The chemical problem at this site on ClpS, the bacterial adapter protein of the ATP-dependent Clp protease, was one of mixed polarity. Methionine, valine, leucine and proline lay among histidines, threonines and charged residues on a mostly helical surface, so a binder had to cover nonpolar side chains while accommodating their polar neighbors. All structures and binding effects described here were computed, and none was measured.

The target sequence was: MPATPPTPADPRHDAQVAVEDRTRAERPRRWKVVLHNDDYTTMAFVVHVLVTHFDKSPAEATHVMLQVHHKGSGVAGVYPRDVAETKVADVTAEARANEMPLKVTAEAE

The starting design was a 76-residue minibinder: DEEEEFDFEEHSEELRELAAYLLSLMSGEDPEKIREAMSEEGWEEFIEFLQRLMQGKISNEEAEEFLREKLRELLQ

The predicted pose of the binder on its target:
Amino acid sequence: MPATPPTPADPRHDAQVAVEDRTRAERPRRWKVVLHNDDYTTMAFVVHVLVTHFDKSPAEATHVMLQVHHKGSGVAGVYPRDVAETKVADVTAEARANEMPLKVTAEAE
Amino acid sequence: DEEEEFDFEEHSEELRELAAYLLSLMSGEDPEKIREAMSEEGWEEFIEFLQRLMQGKISNEEAEEFLREKLRELLQ
């Protein structure tokens, strides 16, 4: 009793239950953020997004941009689900602010 | 396995804008000044570079090296 401060009611109880559960195979998956080609979004804008939102070097960003153009889509990065969803929202908002119809999706890996 | 080749000629003006932007990112120079400084030969070399990068013939490290070499040539 005396060693149970306002921390969660026995965090070991919750962690122990989760650890023994065989649902580890169902733990959160990594999510790809995918950029999709279209006829109106400029190559420079795609590179800009890759550098500023996905921390790509200019060379790496150019390579991914070329994959988007040539293959129809390209992976900008892989993240936990909530980070990937935030990336999608932020990039989509910037694209629309610049009148680019760039389609961005988060897809489970 | 048959993929349609990217038509760099069709995108020539957009590719010139891309080249200027990339070199501006790496140098801090105004993209318009870079666009004005690039010779026609420099543009042709940039297009060839993109083809090789897309085809997987050069690594991202080699691509960065190419871009830095182009900058040095422009700033001579």

Binder helix 1 lay along target M43, A44, V47, H48 and P58, and helix 3 covered target T62, H63, L66 and H70. From the N-terminal loop, binder F6 reached target H69, while N60 in helix 4 hydrogen-bonded to target H63. Each variant was compared with the parent sequence, the best design at that point, and mutations always refer to the binder.

The first variant combined E4I with E14S, and predicted binding was weaker. In helix 1, E14 had lain against target M43 and hydrogen-bonded to its backbone, whereas the short serine only grazed it. Loop residue I4 settled against target H70, and binder L25 against target V51, but these gains apparently did not offset the lost glutamate contacts.

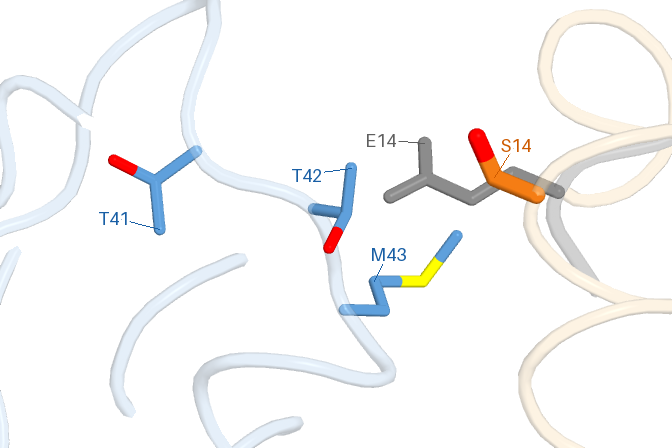
Binder mutation E14S beside target T41, T42 and M43, with the old side chain gray, the new one orange and target residues blue. The close-ups each come from a single predicted structure, whose polar contacts are dashed; the text counts only contacts that most of the models share.

With E3S, L18V and L67V, computed binding went down sharply. L18 in helix 1 had spanned target M43, V47 and M65, and the shorter valine missed V47. Position 67 lost its faint contact with target A59, and position 3 remained unengaged. Binder L53 also left target L66, despite new contacts elsewhere, suggesting poorer nonpolar packing across two helices.

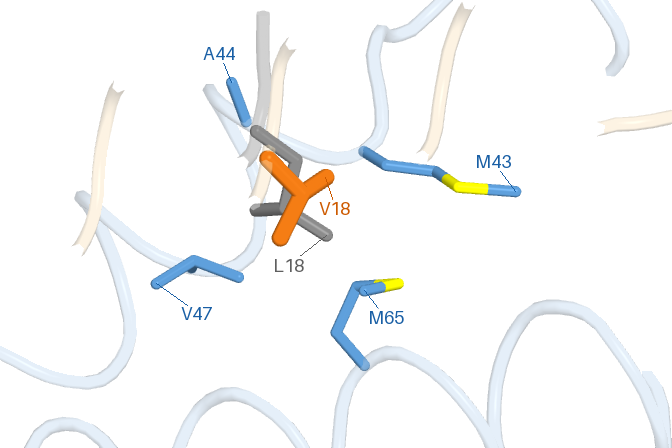
Binder L18V with target M43, A44, V47 and M65.

The combination of H11Y, E14F and M26H was strongly disfavored by the calculation, and no reliable bound structure emerged. Phenylalanine could not supply the side-chain hydrogen bond of E14, and histidine put a polar ring where M26 had covered target P58. H11 had only brushed target M43 and H69. The individual effects could not be separated.

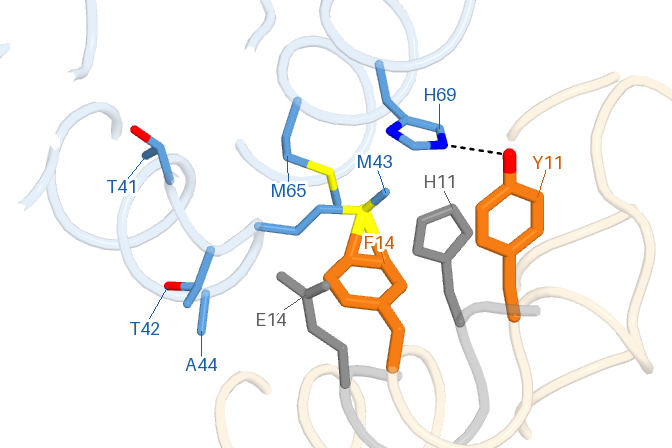
Binder E14F and H11Y with target T41, T42, M43, A44, M65 and H69.

After E5A, Y21I and L25V, the modelled interaction got much weaker. Y21 in helix 1 had lain across target A44, V47 and H48 and hydrogen-bonded to the histidine. Isoleucine, lacking both ring and hydroxyl, kept only A44, a plausible source of the decline. V25 fell short of target V51, position 5 stayed peripheral, and binder L15 and L53 lost their hold on target M43 and L66, respectively.

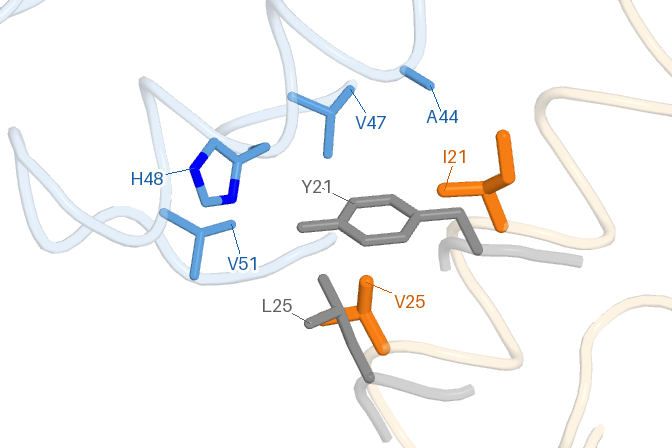
Binder Y21I and L25V with target A44, V47, H48 and V51.

Pairing E14Y with L67V greatly reduced predicted binding, and the binder could not be placed with confidence. Tyrosine can form hydrogen bonds, but its bulky phenol may have been a poor substitute for a flexible carboxylate beside the backbone of target M43. A contribution from shortening L67, near target A59, could not be excluded.

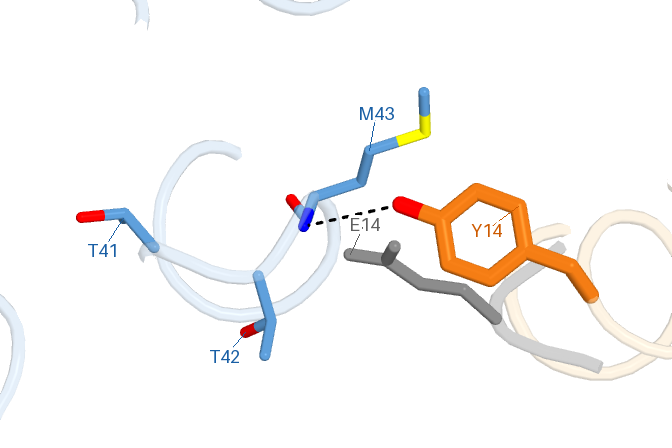
Binder E14Y with target T41, T42 and M43.

For E14A together with L22P, predicted binding was far weaker. Alanine gave up the hydrogen bond and most of the contact with target M43. L22 had rested on target P58, whereas proline only skimmed P58 and T62. Having no backbone NH, proline probably also strained helix 1.

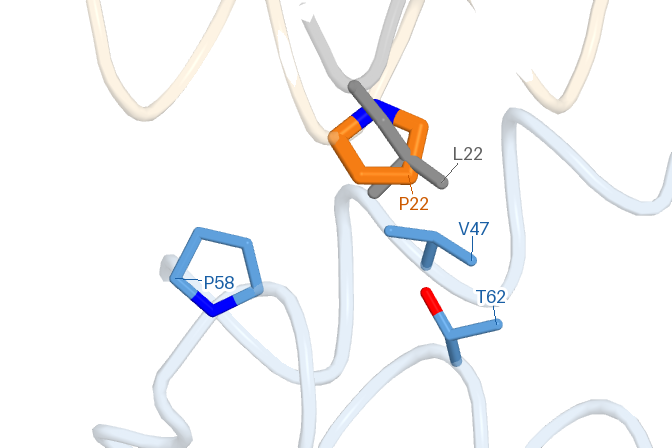
Binder L22P with target V47, P58 and T62.

L22Q and L25F together brought computed binding down steeply and left the binding mode uncertain. Glutamine introduced a polar amide where leucine had covered target P58, and phenylalanine added a rigid ring near target V51. Burial of the amide or crowding by the ring might have been responsible.

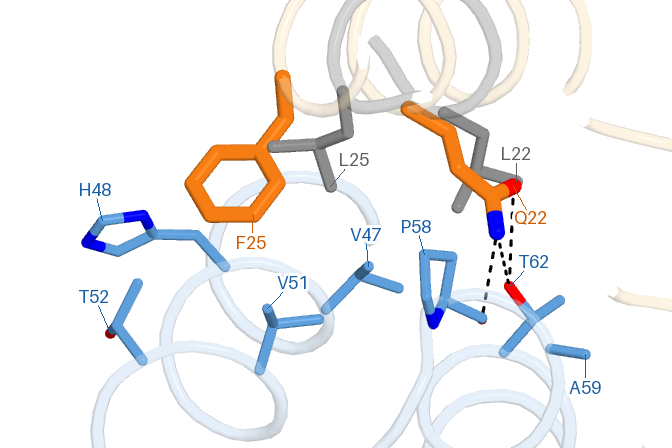
Binder L22Q and L25F with target V47, H48, V51, T52, P58, A59 and T62.

The variant carrying E4Y and M54T left predicted binding essentially unchanged. In helix 3, M54 had bridged target L66 and H70, and threonine retained only H70. Y4 made fuller contact with that histidine than glutamate had, and binder D1 formed a salt bridge with target K71. Gains and losses may have balanced, and the parent sequence was kept.

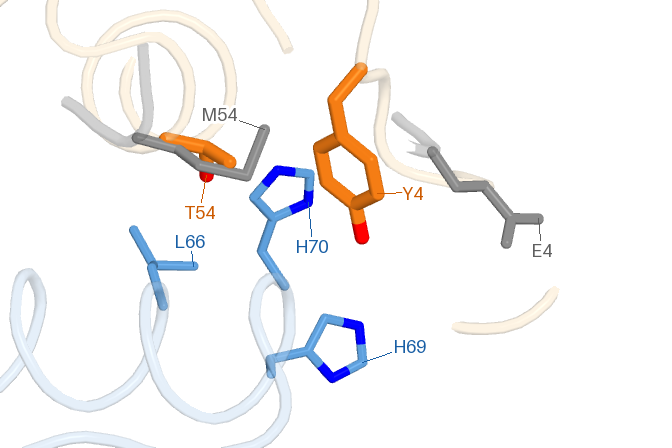
Binder M54T and E4Y with target L66, H69 and H70.

Introducing E3W and H11F made little difference to the modelled interaction. Tryptophan reached target K71 from a previously unengaged loop position, and F11 pressed against target M43 and H69, which histidine had scarcely reached. Added aromatic contact at this edge brought no evident benefit, and neither mutation was carried forward.

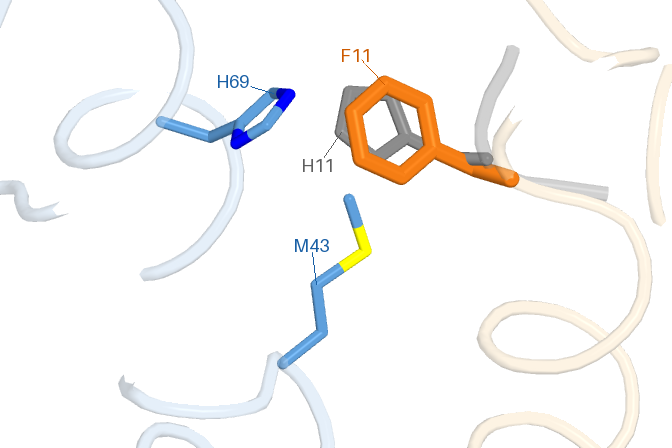
Binder H11F with target M43 and H69.

With E3S, Q55D and I58V, predicted binding was reduced. None of these positions held a persistent contact with the target before or after mutation, so the contacts did not explain the result. An effect on the binder's own fold, through helix 3 or the following loop, was possible.

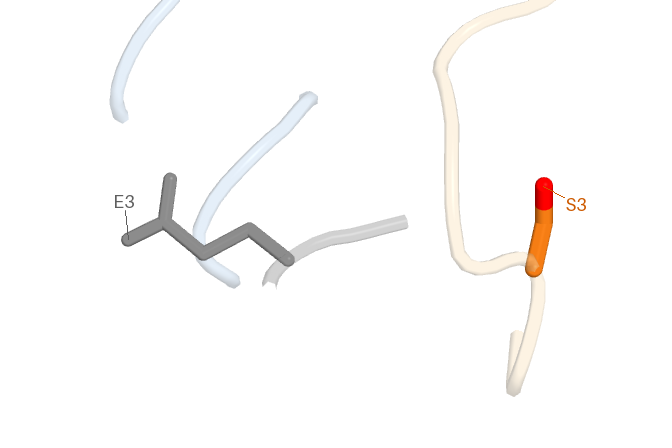
Binder E3S, with the old binder superimposed on the new pose and no target residue near enough to draw.

When E14F, L25I and L50F were combined, computed binding went down substantially. F14 covered target M43 and H69 but lost the backbone hydrogen bond. I25 just reached target V47, and F50 in helix 3 added target T62 to its contact with L66. Meanwhile, binder Y21 separated from target H48 and binder L15 from target M43. The larger rings may have shifted helix 1 from its seat.

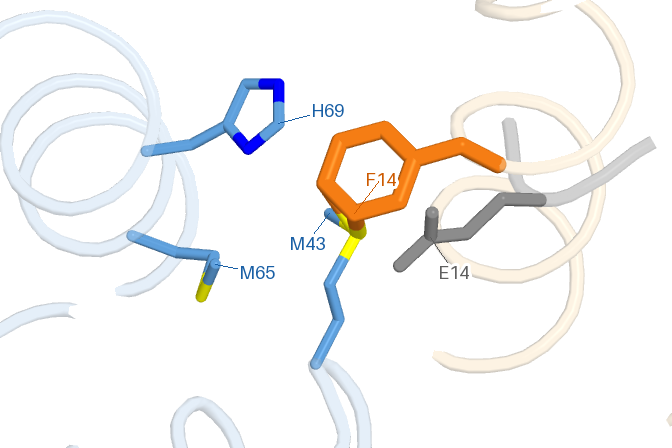
Binder E14F with target M43, M65 and H69, the old binder superimposed on the new pose.

For L22I with Q55N, predicted binding was stronger. Position 22 exchanged its contact with target P58 for one with T62, and binder L18 gained target A44. Position 55 had no lasting target contact in either form. A branched nonpolar side chain may have seated helix 1 more comfortably, although L22I was not tested alone. This variant became the parent sequence.

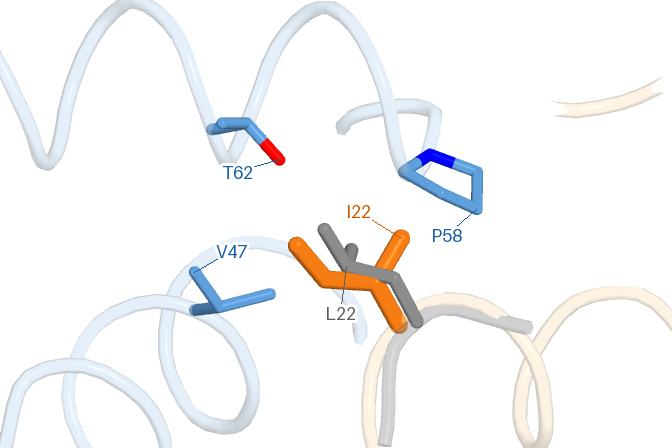
Binder L22I with target V47, P58 and T62.

S12K and E36A were neither favored nor disfavored by the calculation. These positions, in helices 1 and 2, stayed clear of the target, consistent with their tolerance of a change in charge. The parent sequence was retained.

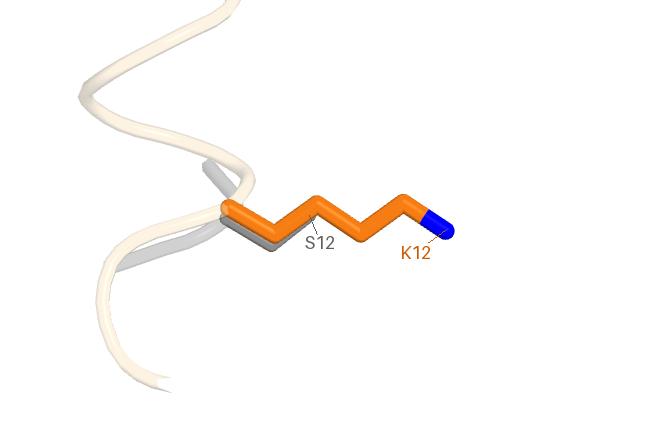
Binder S12K, with no target residue near enough to draw.

On introducing D1G, Y21D and L25D, the modelled interaction got far weaker, and no dependable complex was obtained. D1 had been unengaged, but the new aspartates replaced the ring lying over target A44, V47 and H48 and the leucine bordering target V47, V51 and P58. Burying carboxylates against this largely nonpolar patch would be expected to carry a heavy desolvation cost.

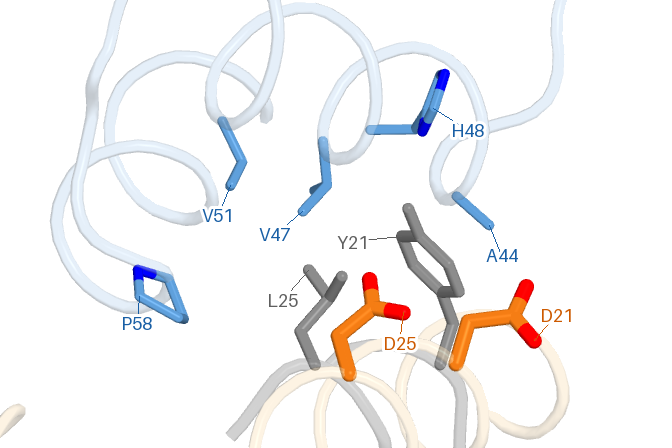
Binder Y21D and L25D with target A44, V47, H48, V51 and P58, the variant superimposed on the earlier design's pose.

With D1N, F8S and I22V, predicted binding was improved. Serine gave up the contact of F8 with target L66, which binder F6 took over. V22 sat only lightly against target V47, P58 and T62, binder L18 lost target A44, and N1 stayed free. Less bulk may have let neighboring side chains fit better, but no single mutation could be credited. All three were carried into the new parent sequence.

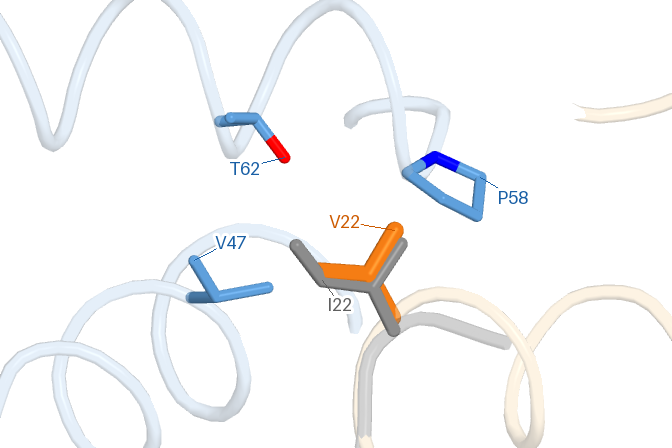
Binder I22V with target V47, P58 and T62.

The set L25V, L50M and M54Y lowered computed binding markedly. V25 kept its contact with target P58, M50 rested on target T62, and Y54 added target K71 to L66 and H70. However, binder F6 lost target H69. The tyrosine may have crowded the surface used by F6, although the other mutations could also have contributed.

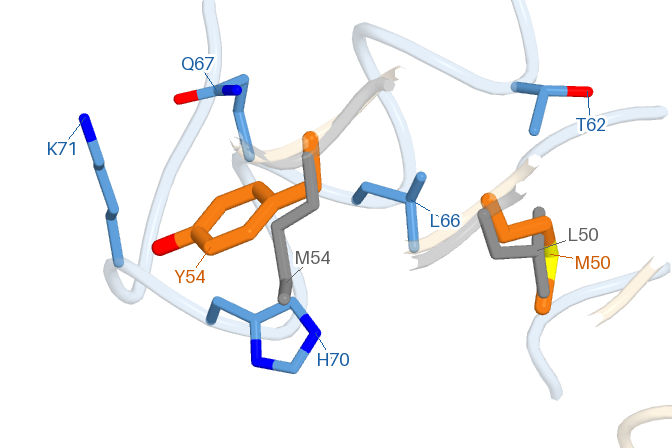
Binder M54Y and L50M with target T62, L66, Q67, H70 and K71.

F6Y combined with L15P gave weaker predicted binding. F6 had nestled among target M43, L66, H69 and H70, whereas tyrosine made only glancing contact with M43 and H70. P15 lost the leucine's contact with target M43. The added hydroxyl may have fitted poorly, and proline may have distorted helix 1.

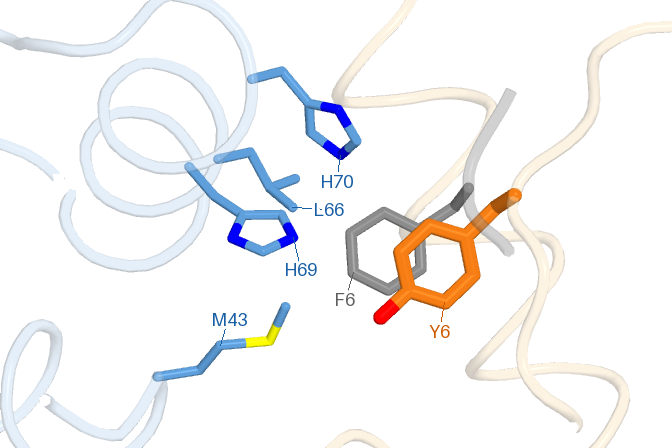
Binder F6Y with target M43, L66, H69 and H70.

The best design overall differed from the start by D1N, F8S, L22V and Q55N, with stronger predicted binding and a confidently modelled interface. Its sequence was: NEEEEFDSEEHSEELRELAAYVLSLMSGEDPEKIREAMSEEGWEEFIEFLQRLMNGKISNEEAEEFLREKLRELLQ

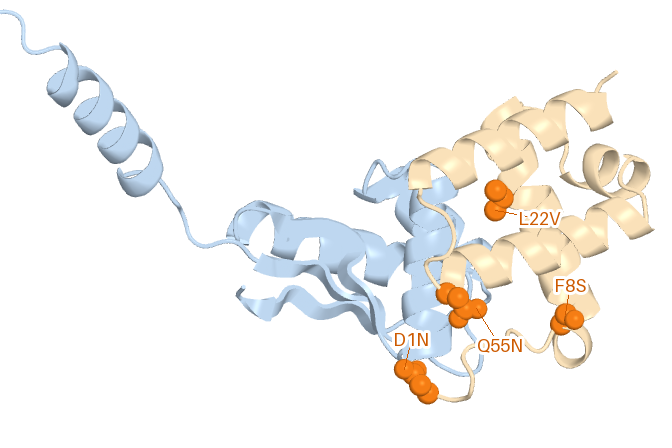
The final complex, with the target pale blue, the binder pale orange and side chains that differ from the start as orange spheres.

The predictions favored a nonpolar interface supported by well-placed hydrogen bonds. Binder F6, L15 and L18 surrounded target M43, with F6 also reaching target L66, H69 and H70. Binder L25 and M26 covered target P58, and binder L53 and M54 covered target L66. The main polar anchors were binder E14, bonded to the backbone of target M43, and binder Y21, which lay over target A44 and V47 and bonded to H48. Binder N60 added a hydrogen bond to target H63, and binder E4 a salt bridge to target K71.

Although mutations were always made in combination, the calculations favored keeping glutamate at binder position 14, tyrosine at 21, phenylalanine at 6 and leucine at 18 and 25, with a compact, branched nonpolar residue at 22. They disfavored variants with proline in helix 1, polar or charged replacements facing target V47 and P58, or aromatic rings at binder position 14. Extra aromatic contacts around target H69, H70 and K71 brought no predicted gain.